A binder to this site on the STAS/SEC14 domain-containing protein faced a problem of mixed chemistry. Aliphatic and aromatic side chains lay among glutamines and basic residues, so covering the nonpolar surface risked cutting polar groups off from water without giving them new partners.

Target sequence: MGAIFRITADPSTNMVRQYLAGFFEAVDVERFVAARNAAHERLTCGPNEHVTLVDVRDMKIQPQEIVQAFGAVLAGPRYRSRKLAFVFSQSLARMQLMRASQGRDARMFTDIKEAEAWLLAEDDAEGSIAA

Starting minibinder, 91 residues: MKIRKGKDRDKLREVFYNSLKNVEFPEGVNLPKLVEDFVDYAVKNPDSLIKLLGLTVVDENSYEIDPVLSEEQVKRLLPFFDKNAAMIASQ

Predicted complex (target, then binder):
């Protein structure tokens, strides 16, 4: 199964949705980054004010070179989300993922609808006091 | 046993299952799915697997793998699994 990805941005909610599946090669990582950058052009919020949903339920185990390539291109602060939700097919290495996301508002889910609800919650907006 | 690169999924499934069935995993790990993910990885990336586990190459299209992986080989597999999860979290 080759690389499959889809990235969309909804400017009404400033949510970026990322779907990743299959096996990636270096060129696929480059294409993914280009698609992410293009999707961000649709956002209407300021830098780092968007939320991101990353659906990796269908993603295969990648060779070490690809893991490193993703890490290198995704670690930069320019596109970092205000809130980040990952959707996994199972709770893999949950303790390690929680530790890696310390200092960010990031959470792991197995249910995509719970992830969406958390991302869209207004608990950190001015109106959240009324919640 | 001899594994043909890109093939022998059933042999690889047996090796990974027998090697991982007694490993203590975090709660929620689906062992059959994990085994299939490693089988998919091994079929798609045989040279990466050979390097990772220090396997003996038989010829340009085949390699040797033990019916049950050594404890050291399993220890090499498990951080590789964790690094994939950490890659996702780096966003």
């Amino acid at each position: 199964m080759g690389a499959i990805f889809r990235i969309t941005a909804d400017p009404s909610t400033n949510m970026v949705r990322q779907y990743l599946a299959g096996f990636f090669e270096a060129v696929d990582v480059e294409r993914f980054v280009a698609a992410r950058n293009a999707a961000h052009e649709r956002l209407t919020c300021g830098p780092n004010e968007h939320v991101t949903l990353v659906d990796v339920r269908d993603m295969k185990i990648q060779p070490q070179e690809i893991v490193q390539a993703f890490g290198a291109v995704l670690a930069g602060p320019r596109y970092r989300s205000r809130k980040l939700a990952f959707v996994f097919s199972q709770s893999l290495a949950r303790m390690q993922l929680m530790r890696a996301s310390q200092g960010r508002d990031a959470r792991m889910f197995t249910d995509i609808k719970e992830a969406e609800a958390w991302l869209l919650a207004e608990d950190d907006a001015e109106g959240s006091i009324a919640a | 046993m001899k594994i043909r690169k890109g093939k022998d999924r059933d042999k690889l499934r047996e090796v990974f299952y027998n090697s991982l069935k007694n490993v203590e995993f975090p709660e929620g790990v689906n062992l059959p799915k994990l085994v299939e993910d490693f089988v998919d990885y091994a079929v798609k990336n045989p040279d990466s697997l050979i390097k990772l586990l220090g396997l003996t190459v038989v010829d340009e299209n085949s390699y040797e793998i033990d019916p049950v992986l050594s404890e050291e080989q399993v220890k090499r597999l498990l951080p590789f699994f964790d690094k994939n999860a950490a890659m996702i979290a780096s966003q």

All structures and binding effects described here were computed, and none should be taken as an experimental measurement. The binder met the target mainly through its second and fourth helices. Each mutant was made from, and compared with, the best design so far, called the parent.

## Gly28Pro/Asp40Phe

Binder Gly28, in a loop, grazed target Gln90 and Ser91, while Asp40 in helix 2 formed a salt bridge with target Lys60. Together, the swaps were predicted to weaken binding. No reliable pose emerged, and either the lost charge pair or a stiffened loop could have been responsible.

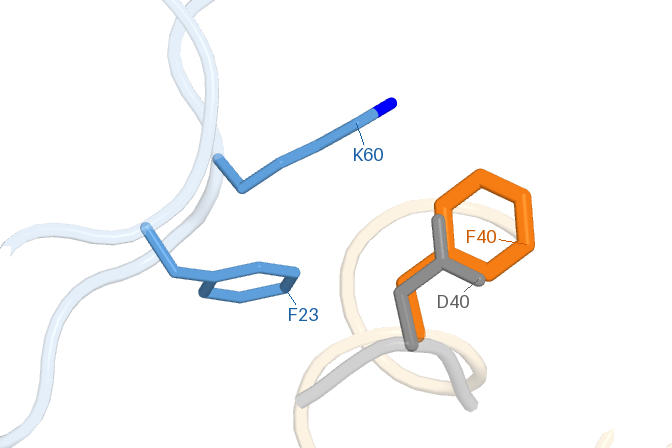
Asp40Phe, with the old side chain in gray, the new one in orange, and target Phe23 and Lys60 in blue. These views use one predicted model apiece and draw its polar contacts as dashes; some don't hold up in repeat predictions, and the text doesn't count them.

## Asp40Tyr/Asn84Trp

This mutant replaced the same aspartate along with Asn84 of helix 4, which lay against target Ile61, Gln62 and Val67 and hydrogen-bonded to the Gln62 backbone. By the model, it was less likely to bind. Its placement was uncertain, but aromatic bulk may have suited one or both polar positions poorly.

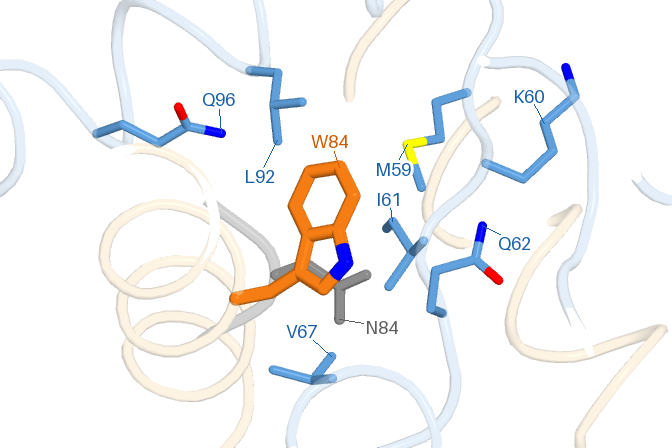
Asn84Trp among target Ile61, Gln62 and Val67.

## Ile88Lys

Ile88, in helix 4, nestled against target Val56, Phe86 and Phe88. Lysine here was expected to hurt binding. Although the new contacts could not be assigned, the cost of burying a charge among nonpolar residues was a likely cause.

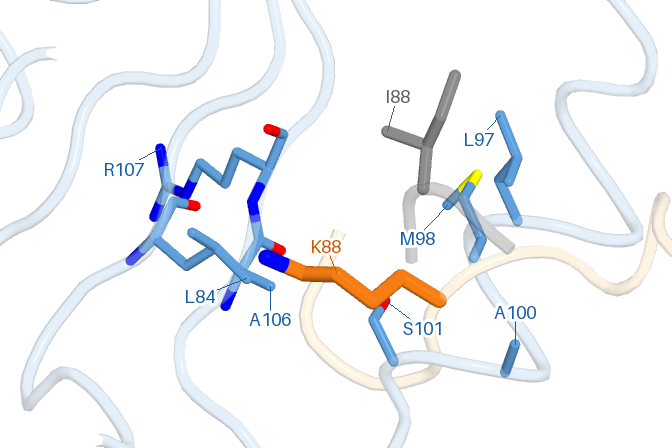
Ile88Lys, overlaid on the parent's pose, near target Leu84, Leu97 and Ala100.

## Asp82Pro

In helix 4, Asp82 touched target Gln96 and hydrogen-bonded to it. The swap to proline was predicted to weaken binding. The model gave no dependable complex; proline lacks a backbone amide hydrogen and may have distorted the helix.

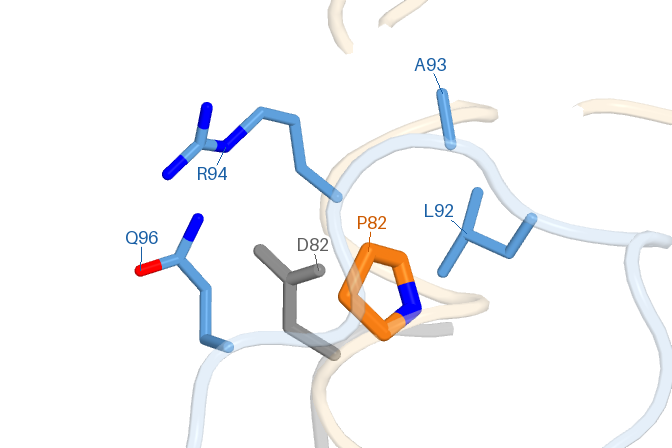
Asp82Pro beside target Ala93 and Gln96.

## Asp37Ile/Gln91Lys

Asp37 of helix 2 rested on target Ile61. The binder's terminal Gln91 touched target Leu74 and hydrogen-bonded to Gln18 and, through its own backbone, to Arg104. The model rated this mutant less likely to bind. With its pose unresolved, neither swap could be singled out.

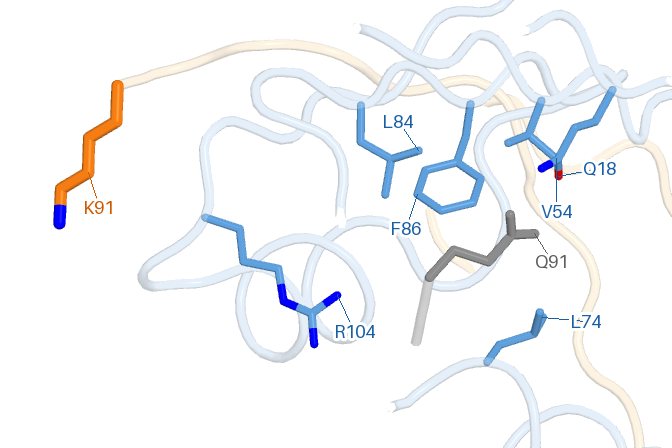
Gln91Lys, overlaid on the parent's pose, with target Gln18, Leu74 and Arg104.

## Asp37Met/Ala85Phe

Asp37, next to target Ile61, was changed together with Ala85 of helix 4, which only brushed target Ala93. The pair was expected to hurt binding. A phenyl ring may have been too large for alanine's space, though there was no trustworthy structure and methionine could also have contributed.

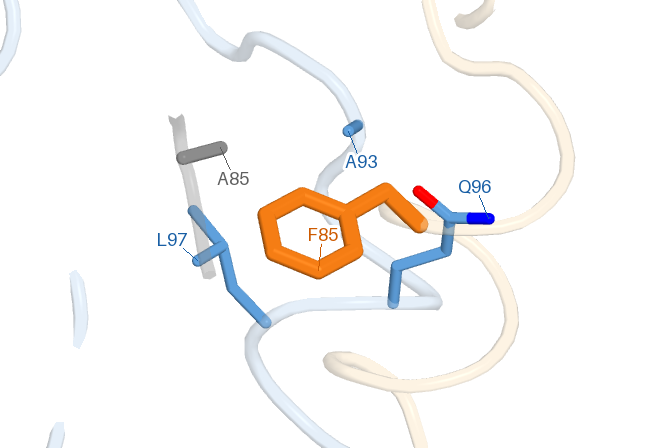
Ala85Phe, superposed on the parent's pose, beside target Ala93, Gln96 and Leu97.

## Asp37Asn/Met87Gln

Amides replaced both Asp37, on target Ile61, and Met87 of helix 4, on target Val67 and Phe70. Binding was predicted to weaken. The geometry remained uncertain, but glutamine plausibly matched that greasy patch poorly, and removing the binder's negative charge may also have mattered.

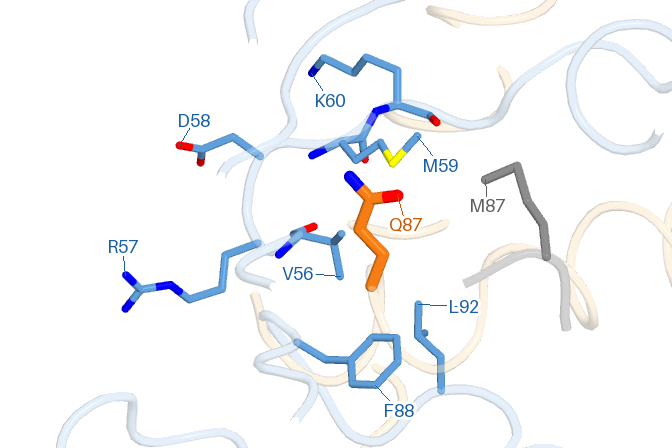
Met87Gln, overlaid on the parent's pose, near target Val56, Met59 and Phe88.

## Asp37Thr

Here the aspartate resting on target Ile61 was swapped alone. The mutant was less likely to bind, by the model, and could not be placed reliably. The lost charge or threonine's modest helix propensity might have explained this; the original contact did not.

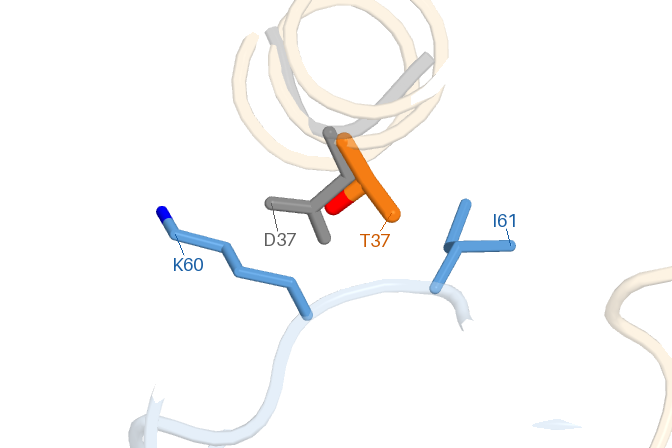
Asp37Thr, superposed on the parent's pose, with target Lys60 and Ile61.

## Lys83Trp

Lys83 of helix 4 made only glancing contact with target Gln64 and Val67. Tryptophan in its place was expected to hurt binding. Without a credible pose, crowding by the rigid indole remained only a possible explanation.

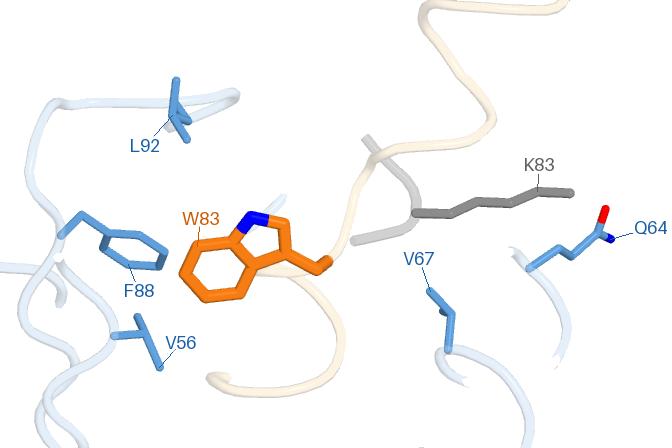
Lys83Trp, overlaid on the parent's pose, near target Gln64 and Val67.

## Asp82Gln

Glutamine replaced the aspartate that hydrogen-bonded to target Gln96. Predicted binding was essentially unchanged, and the starting design remained the parent. Gln82 lost that bond and merely skimmed target Met95. Binder Phe81 shifted from target Leu92 to Met95, binder Pro26 reached target Met98, and the terminal bond to target Arg104 disappeared. The Gln96 bond thus seemed dispensable, suggesting that proline's earlier penalty arose in the backbone.

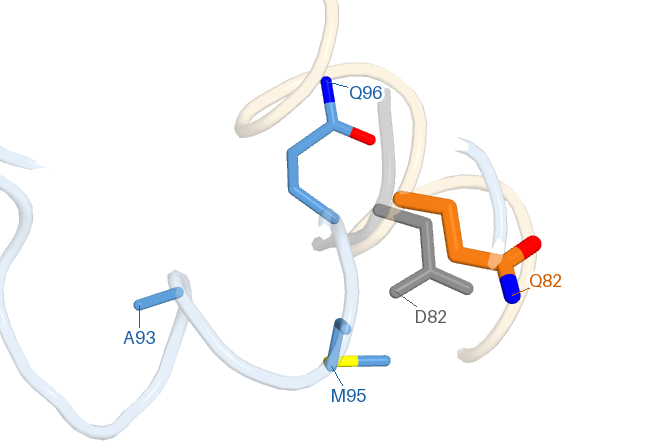
Asp82Gln with target Ala93, Met95 and Gln96.

## Phe38Leu

Phe38, in helix 2, leaned on target Ile61. The swap was predicted to strengthen binding, and this mutant became the parent. Leu38 kept the same partner, so the contacts did not explain the gain; a smaller, more flexible side chain perhaps fitted more comfortably.

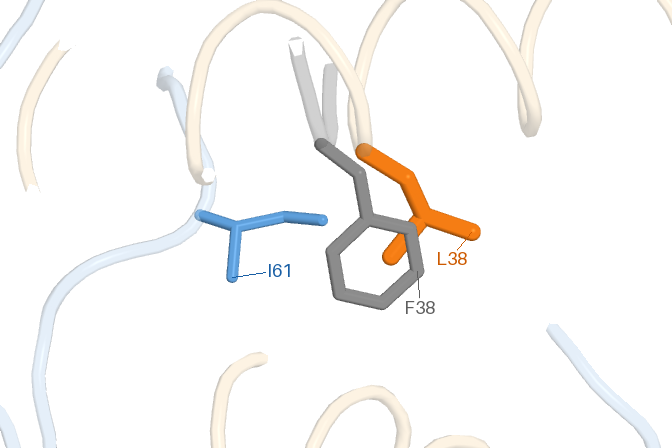
Phe38Leu against target Ile61.

## Asn30Tyr/Asp40Met

The backbone of binder loop residue Asn30 hydrogen-bonded to target Gln90, and Asp40 held its salt bridge to target Lys60. By the model, this mutant was far less likely to bind, and its pose was unreliable. Every mutant lacking Asp40 had fared worse, which implicated the salt bridge, although each carried a second swap.

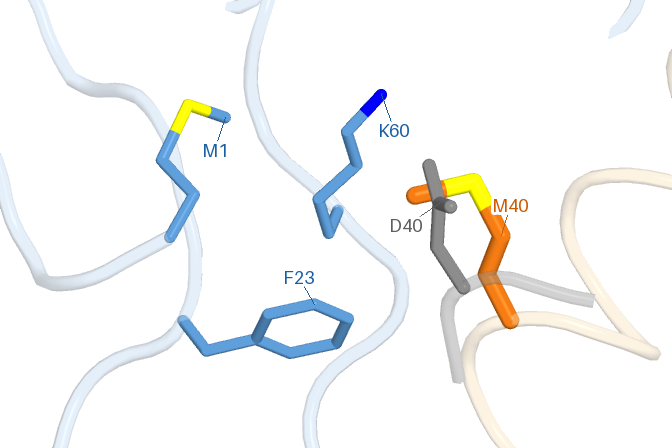
Asp40Met near target Phe23 and Lys60.

## Gln91Phe

In the parent, the terminal glutamine hydrogen-bonded to target Gln18 and touched Leu74. Phenylalanine was predicted to strengthen binding greatly and was carried forward with Leu38. Its ring settled among target Leu20, Phe32, Val54, Met59, Phe70 and Leu74, apparently filling a hydrophobic pocket that glutamine had left largely unused. Burying this surface probably outweighed any loss of hydrogen bonding. Elsewhere, binder Asn30 gained contact with target Gln90 and binder Asp40 with target Phe23, while some packing against target Gln62, Pro63 and Phe86 was lost.

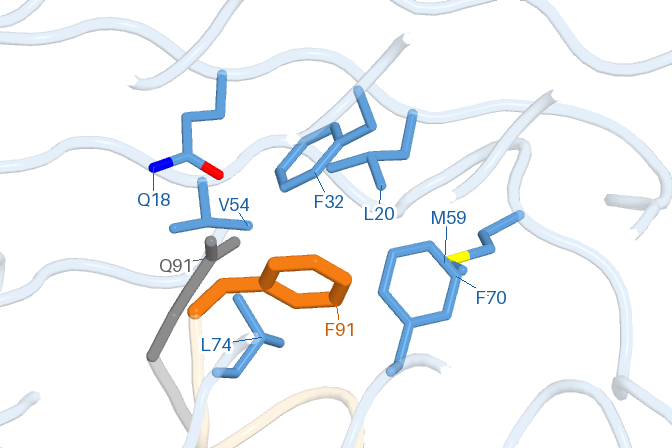
Gln91Phe among target Gln18, Leu20, Phe32, Val54, Met59, Phe70 and Leu74.

## Leu78Val/Met87Ile

Within helix 4, Leu78 grazed target Gln96, whereas Met87 lay across target Met59, Gln62, Val67 and Phe70. These swaps were expected to hurt binding severely. Val78 made no persistent contact and Ile87 kept methionine's partners, but among other shifts, binder Phe91 lost target Met59 and Phe70. Branching close to the backbone, at either position, may have strained the helix and unseated the terminal ring.

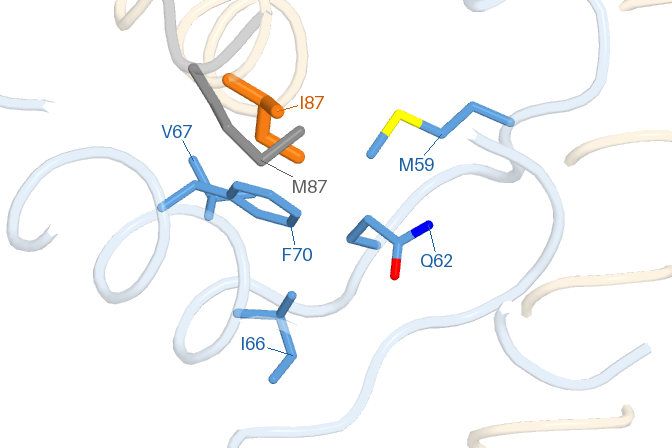
Met87Ile beside target Met59, Gln62, Val67 and Phe70.

## Phe81Leu/Lys83Ala

In helix 4 of this parent, Phe81 contacted target Ile61, and Lys83 brushed target Gln64 and Val67. The mutant was more likely to bind, by the model, and both swaps were kept. Leu81 met target Leu92, while Ala83 scarcely reached target Val67. Binder Leu38, Phe80 and Asn45 gained contacts with target Ile61, Gln62 and Pro63, respectively, although a backbone bond to target Gln90 and a contact with Met59 lapsed. Smaller, helix-favoring side chains may have allowed closer seating, but their contributions could not be separated.

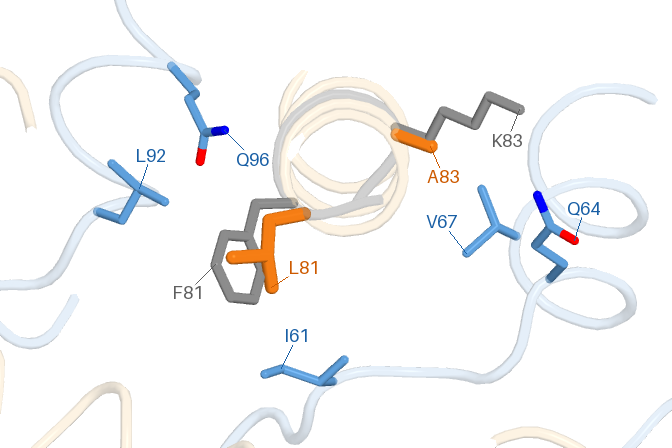
Phe81Leu/Lys83Ala with target Ile61, Gln64, Val67 and Leu92.

## Ser90Asn

Ser90, at the end of helix 4, touched target Leu74. Asparagine was expected neither to help nor to hurt, and the parent was retained. Asn90 kept the contact, and binder Asn30 regained its backbone bond to target Gln90. Either small polar side chain seemed adequate here.

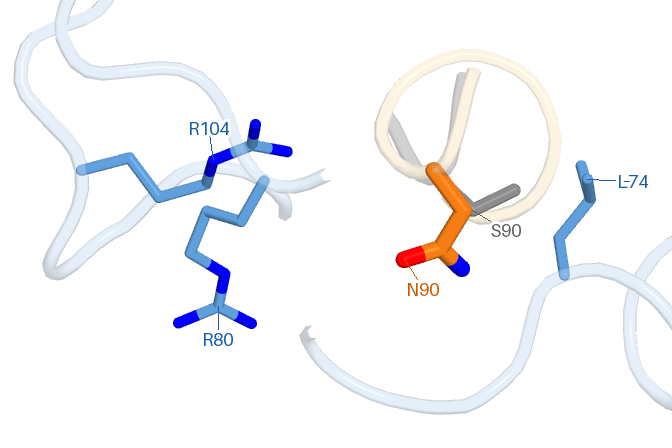
Ser90Asn near target Leu74, Arg80 and Arg104.

## Asn84Glu

Binder Asn84 sat against target Ile61 and hydrogen-bonded to the Gln62 backbone. Glutamate was predicted to weaken binding and was not kept. Glu84 preserved both interactions and added packing against target Gln62, which binder Phe80 lost, while binder Asp37 gained a hydrogen bond to target Ser91. These contacts offered no clear explanation, but partly burying a charge may have been costly.

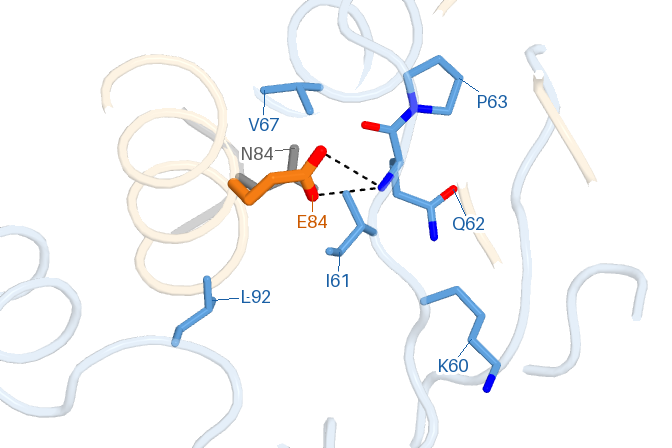
Asn84Glu beside target Ile61, Gln62 and Pro63.

## The resulting interface

The best design was Phe38Leu/Phe81Leu/Lys83Ala/Gln91Phe. By the model, it was far more likely to bind than the start, and its interface was predicted with confidence.

Final sequence: MKIRKGKDRDKLREVFYNSLKNVEFPEGVNLPKLVEDLVDYAVKNPDSLIKLLGLTVVDENSYEIDPVLSEEQVKRLLPFLDANAAMIASF

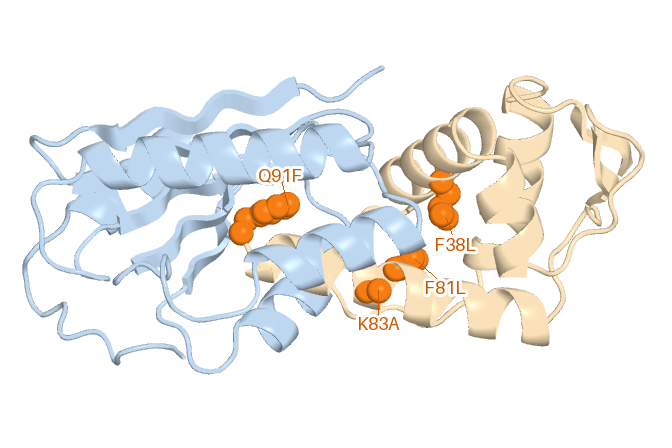
The final complex, with the target in pale blue, the binder in pale orange, and side chains that differ from the start as orange spheres.

The predictions favored a hydrophobic anchor at the binder's C-terminus. Phe91 gave the clearest single gain, occupying the pocket around target Leu20, Phe32 and Phe70, with its backbone bonded to Gln18 in the final complex. Beside it, nonpolar Ile88 covered target Val56, Phe86 and Leu97, and flexible Met87 covered target Val67 and Phe70. Around target Ile61 to Pro63, the preferred binder combined aromatic Tyr41 and Phe80, neither of them varied, with leucine at 38 and a neutral amide at 84. It also retained Asp37, kept Asp40 opposite target Lys60, and paired Leu81 with a small Ala83.

Binder positions 82 and 90 tolerated modest polar swaps. The predictions disfavored lysine at 88, glutamate at 84, proline at 82, tryptophan at 83 and threonine at 37. Less certainly, because the evidence came from paired swaps, they also argued against removing Asp40, placing large aromatics at 84 or 85, and adding β-branched residues to helix 4.